Mutating a nanobody against ribosome-binding factor A

The target, ribosome-binding factor A from Chrysiogenaceae: MSIRTEKVNSLVLQTLSQIIQKEIPLDYGLVNVNSVQTSGDLSMAKVYYGVLGSEDQVAMAIDYIDQHSRSLQHLLNQQLRHMKTVPKLRFIFDQGSEHSVRIARILDELKNKEED

The starting nanobody: QVQLQESGGGLVQAGGSLRLSCAASGRTSSLYDAGWFRQAPGKEREFVAAIRSSGGSTNYADSVKGRFTISRDNAKNTVYLQMNSLKPEDTAVYYCAAVMLDSDGRQEYYWGQGTQVTVSS

Predicted complex (target, then binder):
Amino acid sequence: MSIRTEKVNSLVLQTLSQIIQKEIPLDYGLVNVNSVQTSGDLSMAKVYYGVLGSEDQVAMAIDYIDQHSRSLQHLLNQQLRHMKTVPKLRFIFDQGSEHSVRIARILDELKNKEED
Amino acid sequence: QVQLQESGGGLVQAGGSLRLSCAASGRTSSLYDAGWFRQAPGKEREFVAAIRSSGGSTNYADSVKGRFTISRDNAKNTVYLQMNSLKPEDTAVYYCAAVMLDSDGRQEYYWGQGTQVTVSS
Repeated sequence: MSIRTEKVNSLVLQTLSQIIQKEIPLDYGLVNVNSVQTSGDLSMAKVYYGVLGSEDQVAMAIDYIDQHSRSLQHLLNQQLRHMKTVPKLRFIFDQGSEHSVRIARILDELKNKEED
Repeated sequence: QVQLQESGGGLVQAGGSLRLSCAASGRTSSLYDAGWFRQAPGKEREFVAAIRSSGGSTNYADSVKGRFTISRDNAKNTVYLQMNSLKPEDTAVYYCAAVMLDSDGRQEYYWGQGTQVTVSS
């Protein structure tokens, strides 16, 4: 990964995180951007996001982001209009936040069995 | 590096009130949406309330609307949950959560350790 793509990753992450906090209603829980992974030619960026909320809120947030991805892209383009190229965003729900909690629970269960 | 600390829990009679506090310490940023969650014994953790970092927008679970109020004091890096007209079914461990942008520009979830609220009938 080049220094240029890492700089774009950080800029997109910071800018998009601010956009999300302003634009996505709290009805959808607490939405966050976990990481951004920009392609080498800067044409596309994978945006990994997570959601803290009820099961219904998580489901609604995923649907909201899917249906509003073009609007979020537009807002990003406007804030980064000084850049020669702003990557096209692909939003990916990050099961890693859920996965990390699930792994922690599994490790706790194994620890408890060993103590018995 | 960011830590969340809940306080203000305790034992209270039904119909009573409590105010929970969630103080954030460490290197925090202005991107600080926060929420309260609770977990009763034998149940999954459930959403209670959330507050936006800017503009002060709030959202509440239906079970607490009209009784609970979330608020924040940005100067103290603290989020509050005012709980009125408490019911035995409000008994749970209450957790504070926040979404913060750290100094490296990364956005992460942070959880507190929880504070017990017990409402006796």

The site runs from a target helix carrying S17 and Q21, through a loop with I24, L26 and D27, onto strands bearing L30, N32 and L52. The binder's CDR1 and CDR2 meet the helix and loop, while CDR3 and the framework cover the strands. Numbering is sequential along each chain, not by antibody convention. All structures and outcomes here are computed, and no affinity has been measured.

We begin with A34G+I51L. The binder's A34, in CDR1, grazes target L30, and its I51, in CDR2, grazes target L26. In this model, the pair appears to leave the binder worse at binding. No reliable complex emerges, so we keep the starting design. Both positions may mainly support the binder's own fold.

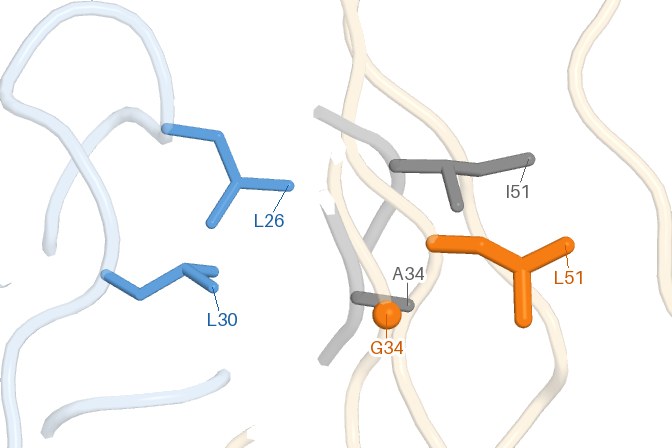
A34G+I51L near target L26 and L30, with old side chains in gray, new ones in orange and target residues in blue. Throughout, dashed lines are the polar contacts of just the one model drawn; the text goes by what most predictions agree on, which may be fewer bonds.

Next is R52Q. This CDR2 arginine hydrogen-bonds to the backbone of target Q21 and I24 and lies against Q21 and L26. The R52Q form is predicted to grip the target far less tightly, and it cannot be placed with confidence. Exposed carbonyls at a helix end suit a long, positive side chain, and glutamine is probably too short and neutral to serve.

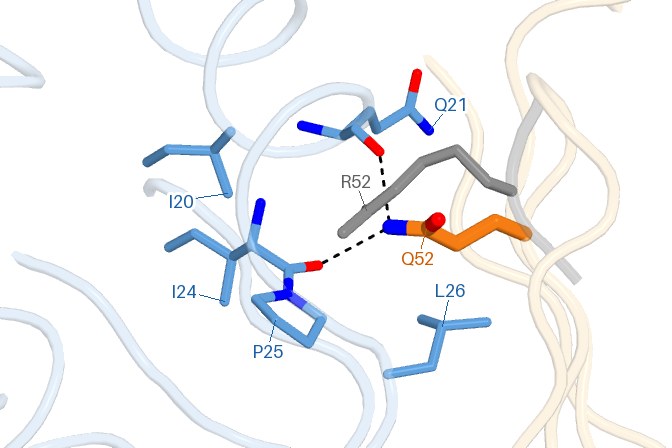
R52Q beside target Q21, I24 and L26.

In G35L+L101F, the CDR1 glycine only brushes target L30, and the CDR3 leucine has no consistent contact. One would expect this variant to bind much more weakly than the starting design. Its position on the target is uncertain. Leucine may overcrowd the space a glycine leaves, though I cannot separate that from L101F.

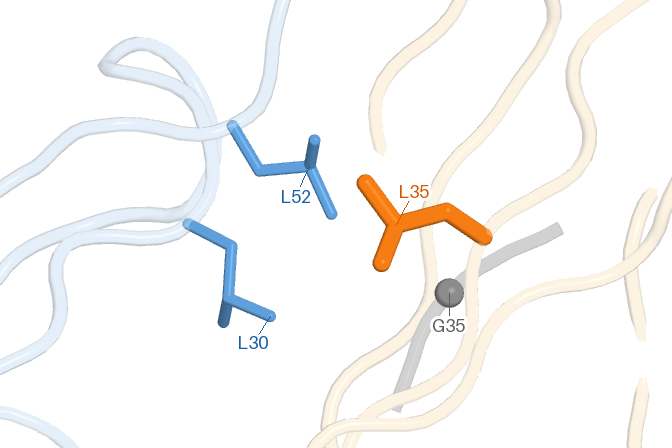
G35L near target L30 and L52.

Y32R+A34M changes two CDR1 residues that lightly touch target Q21 and L30, respectively. When they are introduced, predicted binding declines. No dependable structure results, and such faint original contacts do not explain the loss.

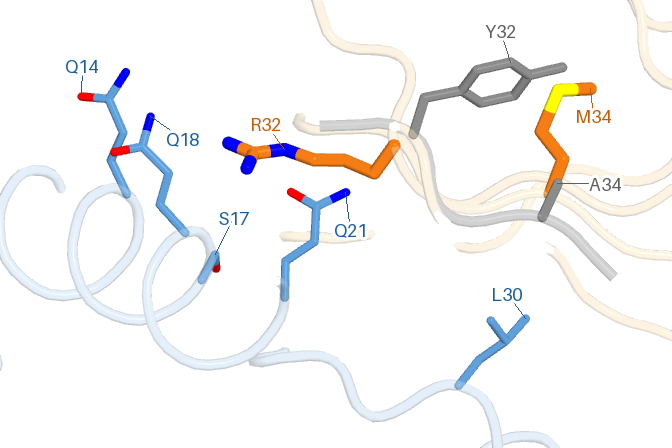
Y32R+A34M with target Q18, Q21 and L30.

R52K+Y109T pairs the CDR2 arginine with a CDR3 tyrosine that rests on target N32, G50 and L52 and hydrogen-bonds to N32 and the backbone of G50 and V51. With both engineered in, the target is expected to find the binder an essentially unchanged partner, so we do not keep them. Lysine preserves the bonds to the Q21 and I24 backbone, supporting the idea that reach and positive charge matter there. Threonine retains only the contact with target L52, and the binder's N59 loses its bond to target D27. The tyrosine's hydrogen bonds look dispensable.

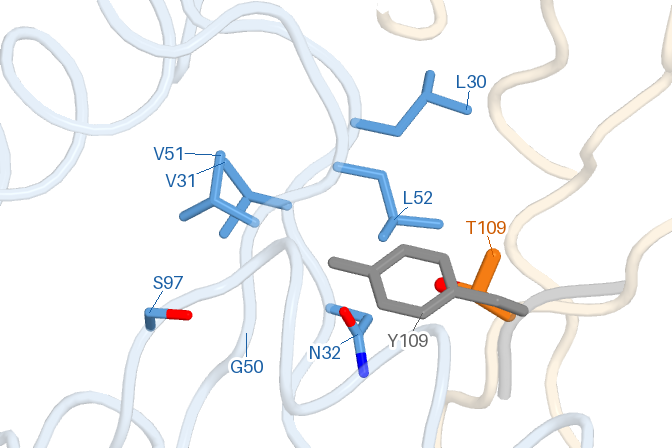
Y109T over target N32, G50 and L52.

The next step is L31I+S57D. The CDR1 leucine skims target Q18 and Q21, and the CDR2 serine skims L26. My prediction is that the pair leaves binding about where it was. Isoleucine makes no lasting contact, and aspartate stays at the margin of L26. Hydrogen bonds from the binder's S53 to target Q21 and from its Q107 to target V33 disappear without evident cost.

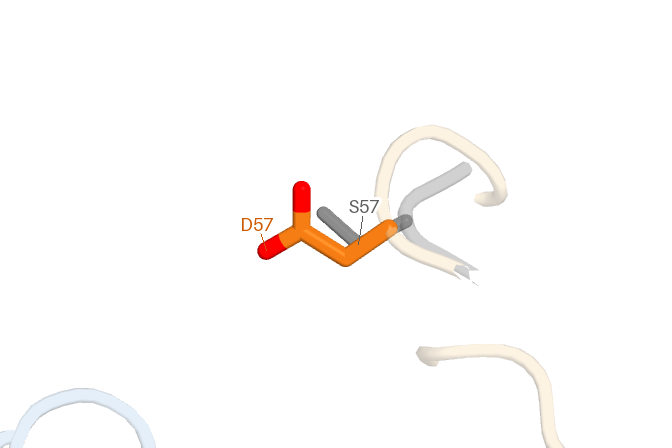
S57D, with the old binder laid onto the new pose and no target residue close enough to draw.

Now consider Q107K. This CDR3 glutamine bridges helix and sheet, hydrogen-bonding to target S17 and the V33 backbone while leaning on N32. In the model, Q107K appears to make the binder worse at binding, with no trustworthy placement. The groove has no acidic residue among these neighbors, so a charge may be costly to bury there.

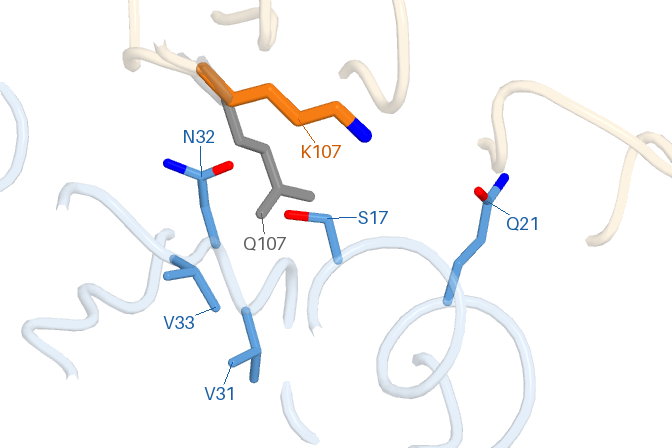
Q107K among target S17, Q21, N32 and V33.

S54D+Y109L combines a CDR2 serine that makes no regular contact with the tyrosine on the target's sheet. This form is predicted to grip about as tightly as the starting design. Aspartate also finds no partner, while leucine sits on target N32 and L52 without the tyrosine's hydrogen bonds. Nonpolar contact seems enough here.

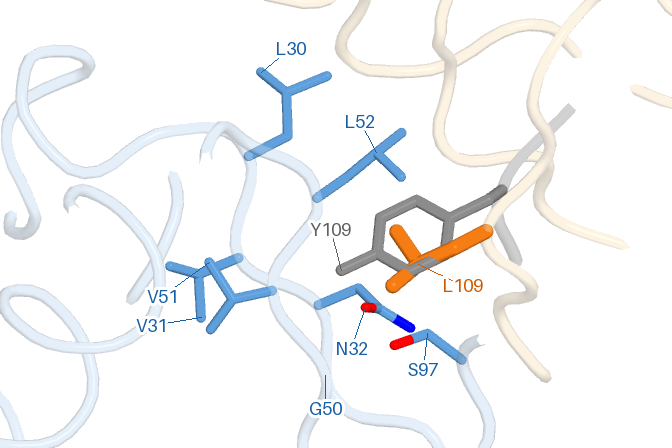
Y109L over target N32, G50 and L52.

In S57D+R106Y, the CDR2 serine is at the edge of target L26 and the CDR3 arginine at the edge of L13. One would expect the variant to bind about as tightly as before. Aspartate remains peripheral, tyrosine settles against target S35, and the binder's Q107 loses its bond to the V33 backbone. These small changes may offset each other.

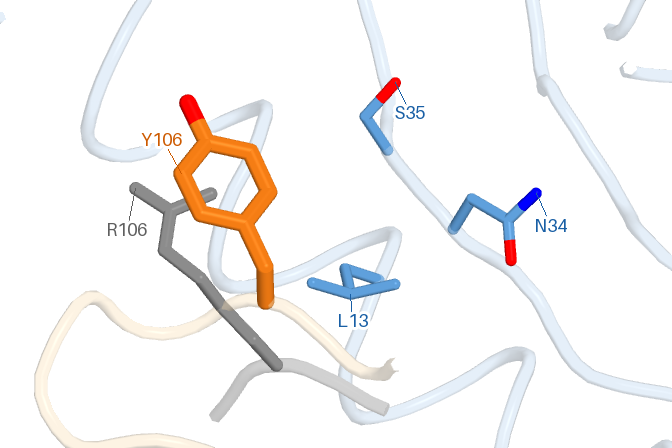
R106Y near target L13, N34 and S35.

I51P+Q107R replaces the CDR2 isoleucine that grazes target L26 and the glutamine between S17 and V33. With these introduced, computed binding falls sharply, and the complex is poorly defined. Arginine would bring charge into the groove as lysine did, and proline could distort the strand leading to the binder's R52. Either or both may be responsible.

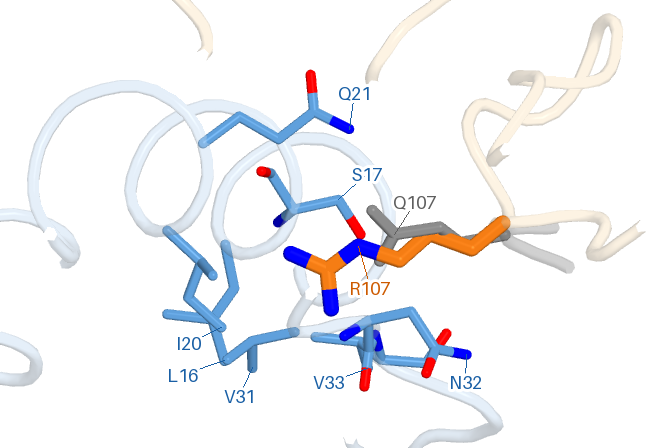
Q107R near target S17, Q21 and V33, with the variant laid onto the earlier design's pose.

G105L adds a side chain where CDR3 just reaches target L13 and Q14. The target is expected to find this binder neither a tighter nor a looser partner. Leucine only brushes S10 and L13, probably too exposed to contribute, and the binder's N59 loses its bond to target D27. The starting design still stands.

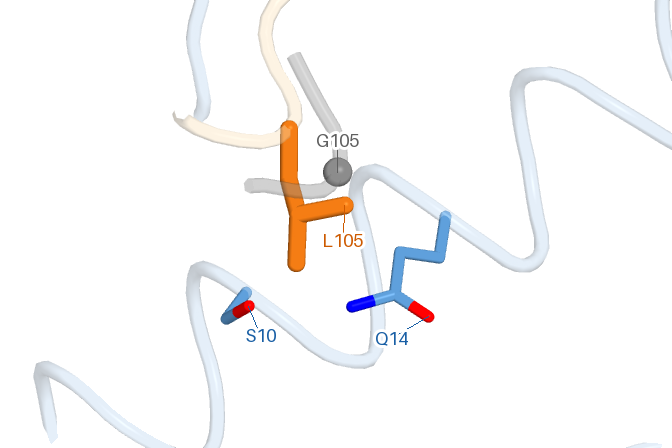
G105L near target S10 and Q14.

Then comes N59P+Y109F. The CDR2 asparagine lies on target L26 and hydrogen-bonds to D27, and the tyrosine makes its mixed polar and nonpolar contacts with the sheet. The prediction is that the pair strengthens binding, and it becomes the best design so far. Proline rests on L26 and D27, while phenylalanine spreads across target L30, V31, N32, G50, V51 and L52. The binder's D33 gains contact with L26 and its Q107 backbone bonds to target N32, though its S53 lets go of Q21. Trading hydrogen bonds for broader nonpolar contact plausibly helps, but neither mutation can be credited alone.

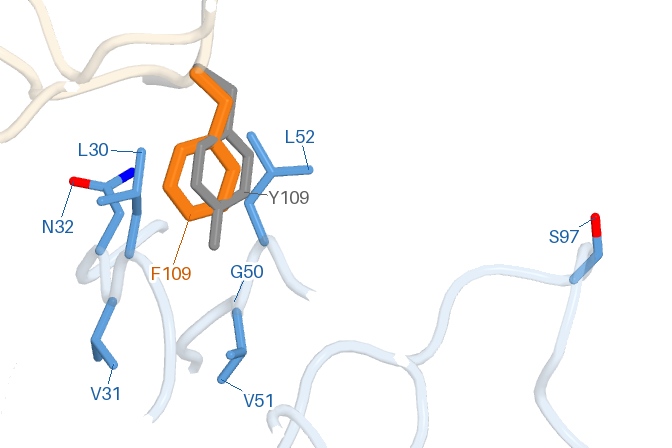
Y109F over target L30, V31, N32, G50, V51 and L52.

On that background, I51F+P59K changes the isoleucine grazing target L26 and the new proline on L26 and D27. In this model, the pair appears to leave the binder far worse at binding. Lysine forms a salt bridge with D27, but phenylalanine only skims L26 and L30, and the binder's D33 comes off L26. The salt bridge evidently cannot offset whatever is lost, perhaps proline's rigidity or the loop support from position 51.

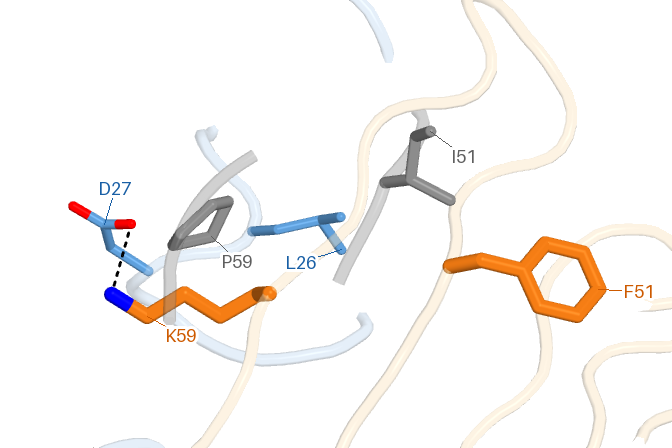
I51F+P59K beside target L26 and D27.

P59E changes only that proline on target L26 and D27. The P59E form is predicted to grip less tightly than the best design so far. Glutamate touches both residues but puts a negative charge beside D27, and the binder's D33 again loses L26. Repulsion may contribute, although the lysine variant also fared poorly, so losing proline could be the shared problem.

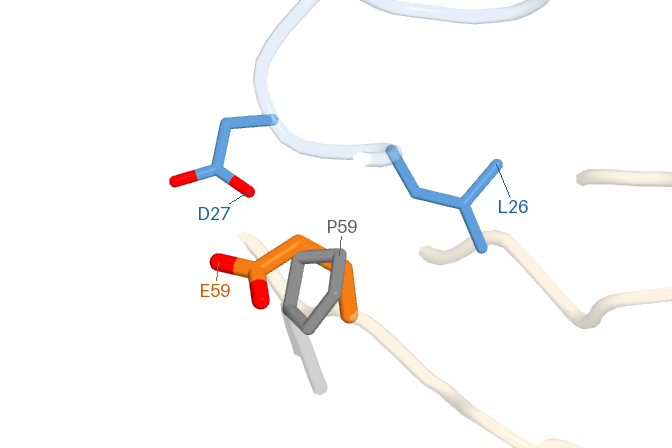
P59E beside target L26 and D27.

Next is Q107L. In the current complex, this glutamine hydrogen-bonds to target Q21 and, through its backbone, to N32. One would expect the variant to bind more tightly, and we carry it forward. Leucine packs against S17 and keeps the backbone bond, while the binder's F109 loses contact with target V51. Taken with the lysine and arginine variants, this suggests the groove prefers an uncharged, nonpolar occupant despite its polar lining.

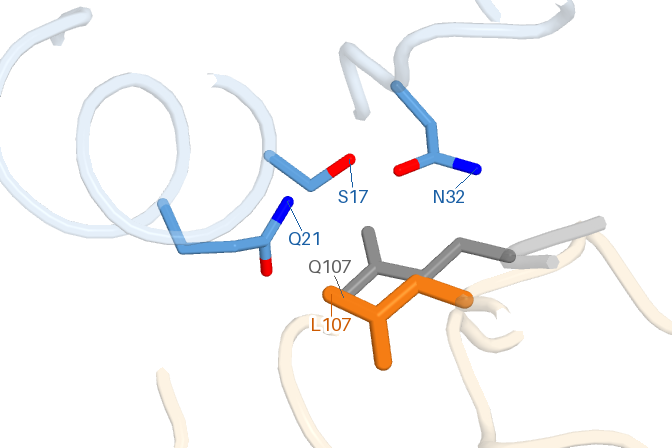
Q107L among target S17, Q21 and N32.

A97F+F109Q moves an aromatic ring within CDR3. The alanine sits just within reach of target L30 and L52, and the phenylalanine covers the sheet. When both mutations are introduced, predicted binding drops steeply. The new ring does meet L30 and L52, but glutamine hardly engages N32 and L52. Neighboring contacts shift, and the binder's L107 loses its backbone bond to target N32. Since variants with threonine or leucine at 109 were tolerated earlier, crowding at 97 may matter as well as the lost ring.

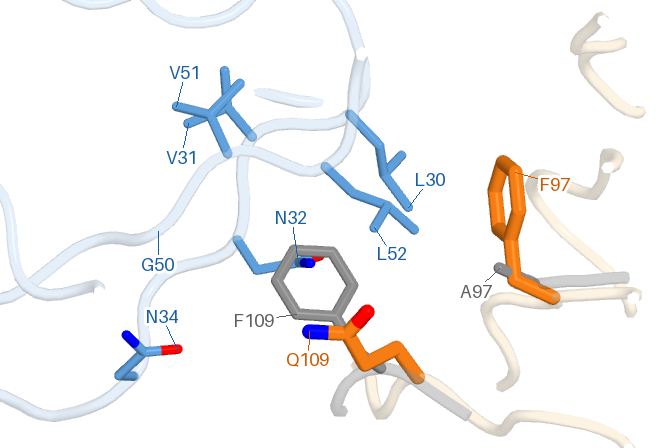
A97F+F109Q over target L30, N32, G50 and L52.

Y32L replaces the CDR1 tyrosine that lightly touches target Q21. With it engineered in, the target is expected to find the binder a looser partner. Leucine touches Q21 just as lightly, so the contacts offer no explanation.

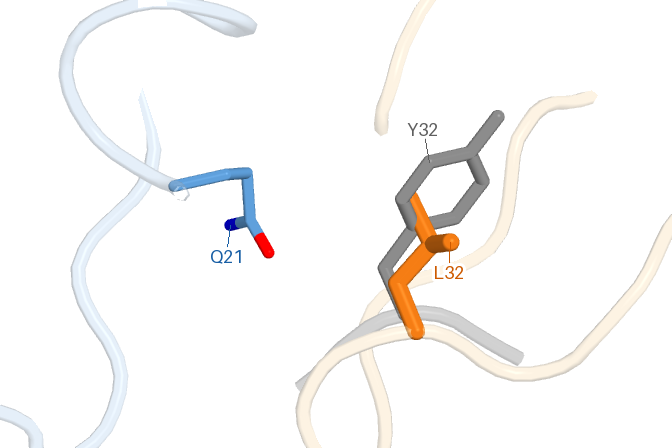
Y32L near target Q21.

In D33H+P59H, the CDR1 aspartate lies against target Q21 and L26, and the proline against L26 and D27. My prediction is that the pair weakens binding. Both histidines keep those contacts, and H33 adds a hydrogen bond to the Q21 backbone. The cause is unclear, though the result fits the other variants that give up proline 59.

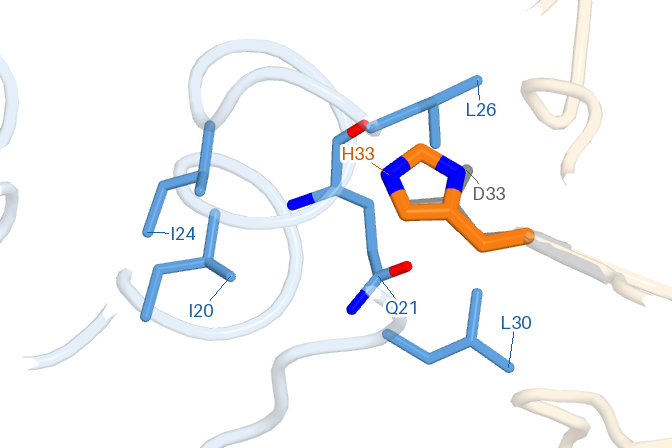
D33H near target Q21, I24 and L26, with the old binder laid onto the new pose.

Y32L+S53L takes the tyrosine at the edge of target Q21 together with a CDR2 serine that now has no stable contact. In this model, the pair appears to leave the binder better at binding, and we keep both. The binder's L32 now packs against Q21, its D33 hydrogen-bonds to Q21, and its F47 reaches target G53. Its V99 shifts from target N32 to L30, and its L107 gives up the backbone bond to N32. Because Y32L alone was unfavorable, S53L makes the difference on this background, yet L53 has no consistent target contact. It may act by reshaping the neighboring loops, and it was never tried alone.

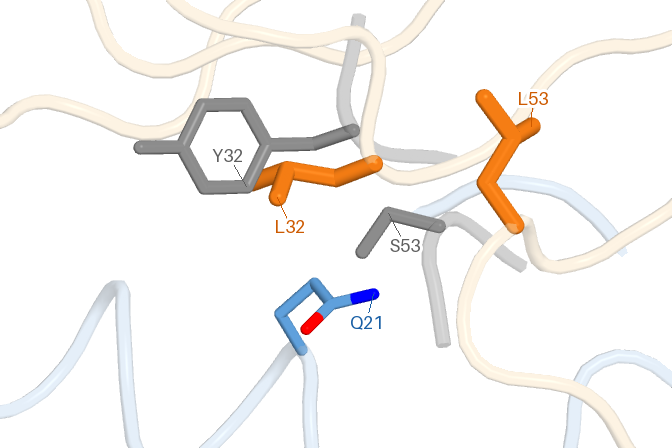
Y32L+S53L near target Q21.

The best design overall carries Y32L+S53L+N59P+Q107L+Y109F. It has a confidently modelled interface and is predicted to bind far better than the starting design.

Its sequence: QVQLQESGGGLVQAGGSLRLSCAASGRTSSLLDAGWFRQAPGKEREFVAAIRLSGGSTPYADSVKGRFTISRDNAKNTVYLQMNSLKPEDTAVYYCAAVMLDSDGRLEFYWGQGTQVTVSS

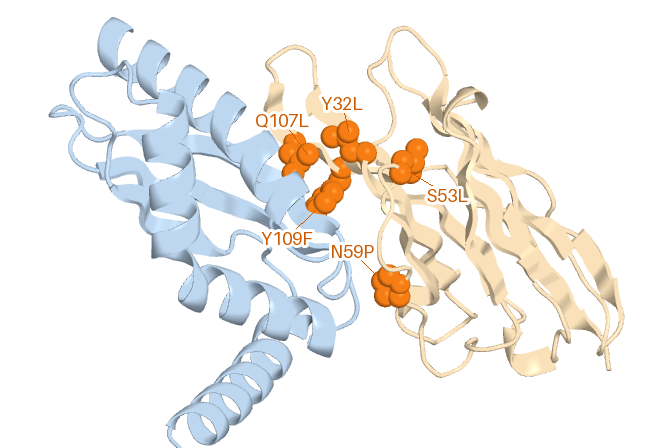
The whole final complex, with the target in pale blue, the binder in pale orange and the side chains that differ from the start as orange spheres.

For this target, the predictions favor a long, positive side chain at binder position 52, arginine or possibly lysine, to meet the backbone of target Q21 and I24. They favor proline at binder position 59 against target L26 and D27, leucine at 107 between helix and sheet, and phenylalanine at 109 on the patch around target L30, N32 and L52, although smaller residues were tolerated there. The binder's framework F37, F47 and W111, never varied, extend that nonpolar cover, and its D33 sits against target Q21 and L26. Leucine at binder position 32 is favored only alongside leucine at 53.

The predictions argue against glutamine at binder position 52, positive charge at 107 and replacing the proline at 59. Variants altering the binder's A34, G35, I51 or A97 all fared poorly, though always with a second mutation, so those positions deserve caution. Throughout, an extra hydrogen bond or salt bridge is no guarantee of better predicted binding.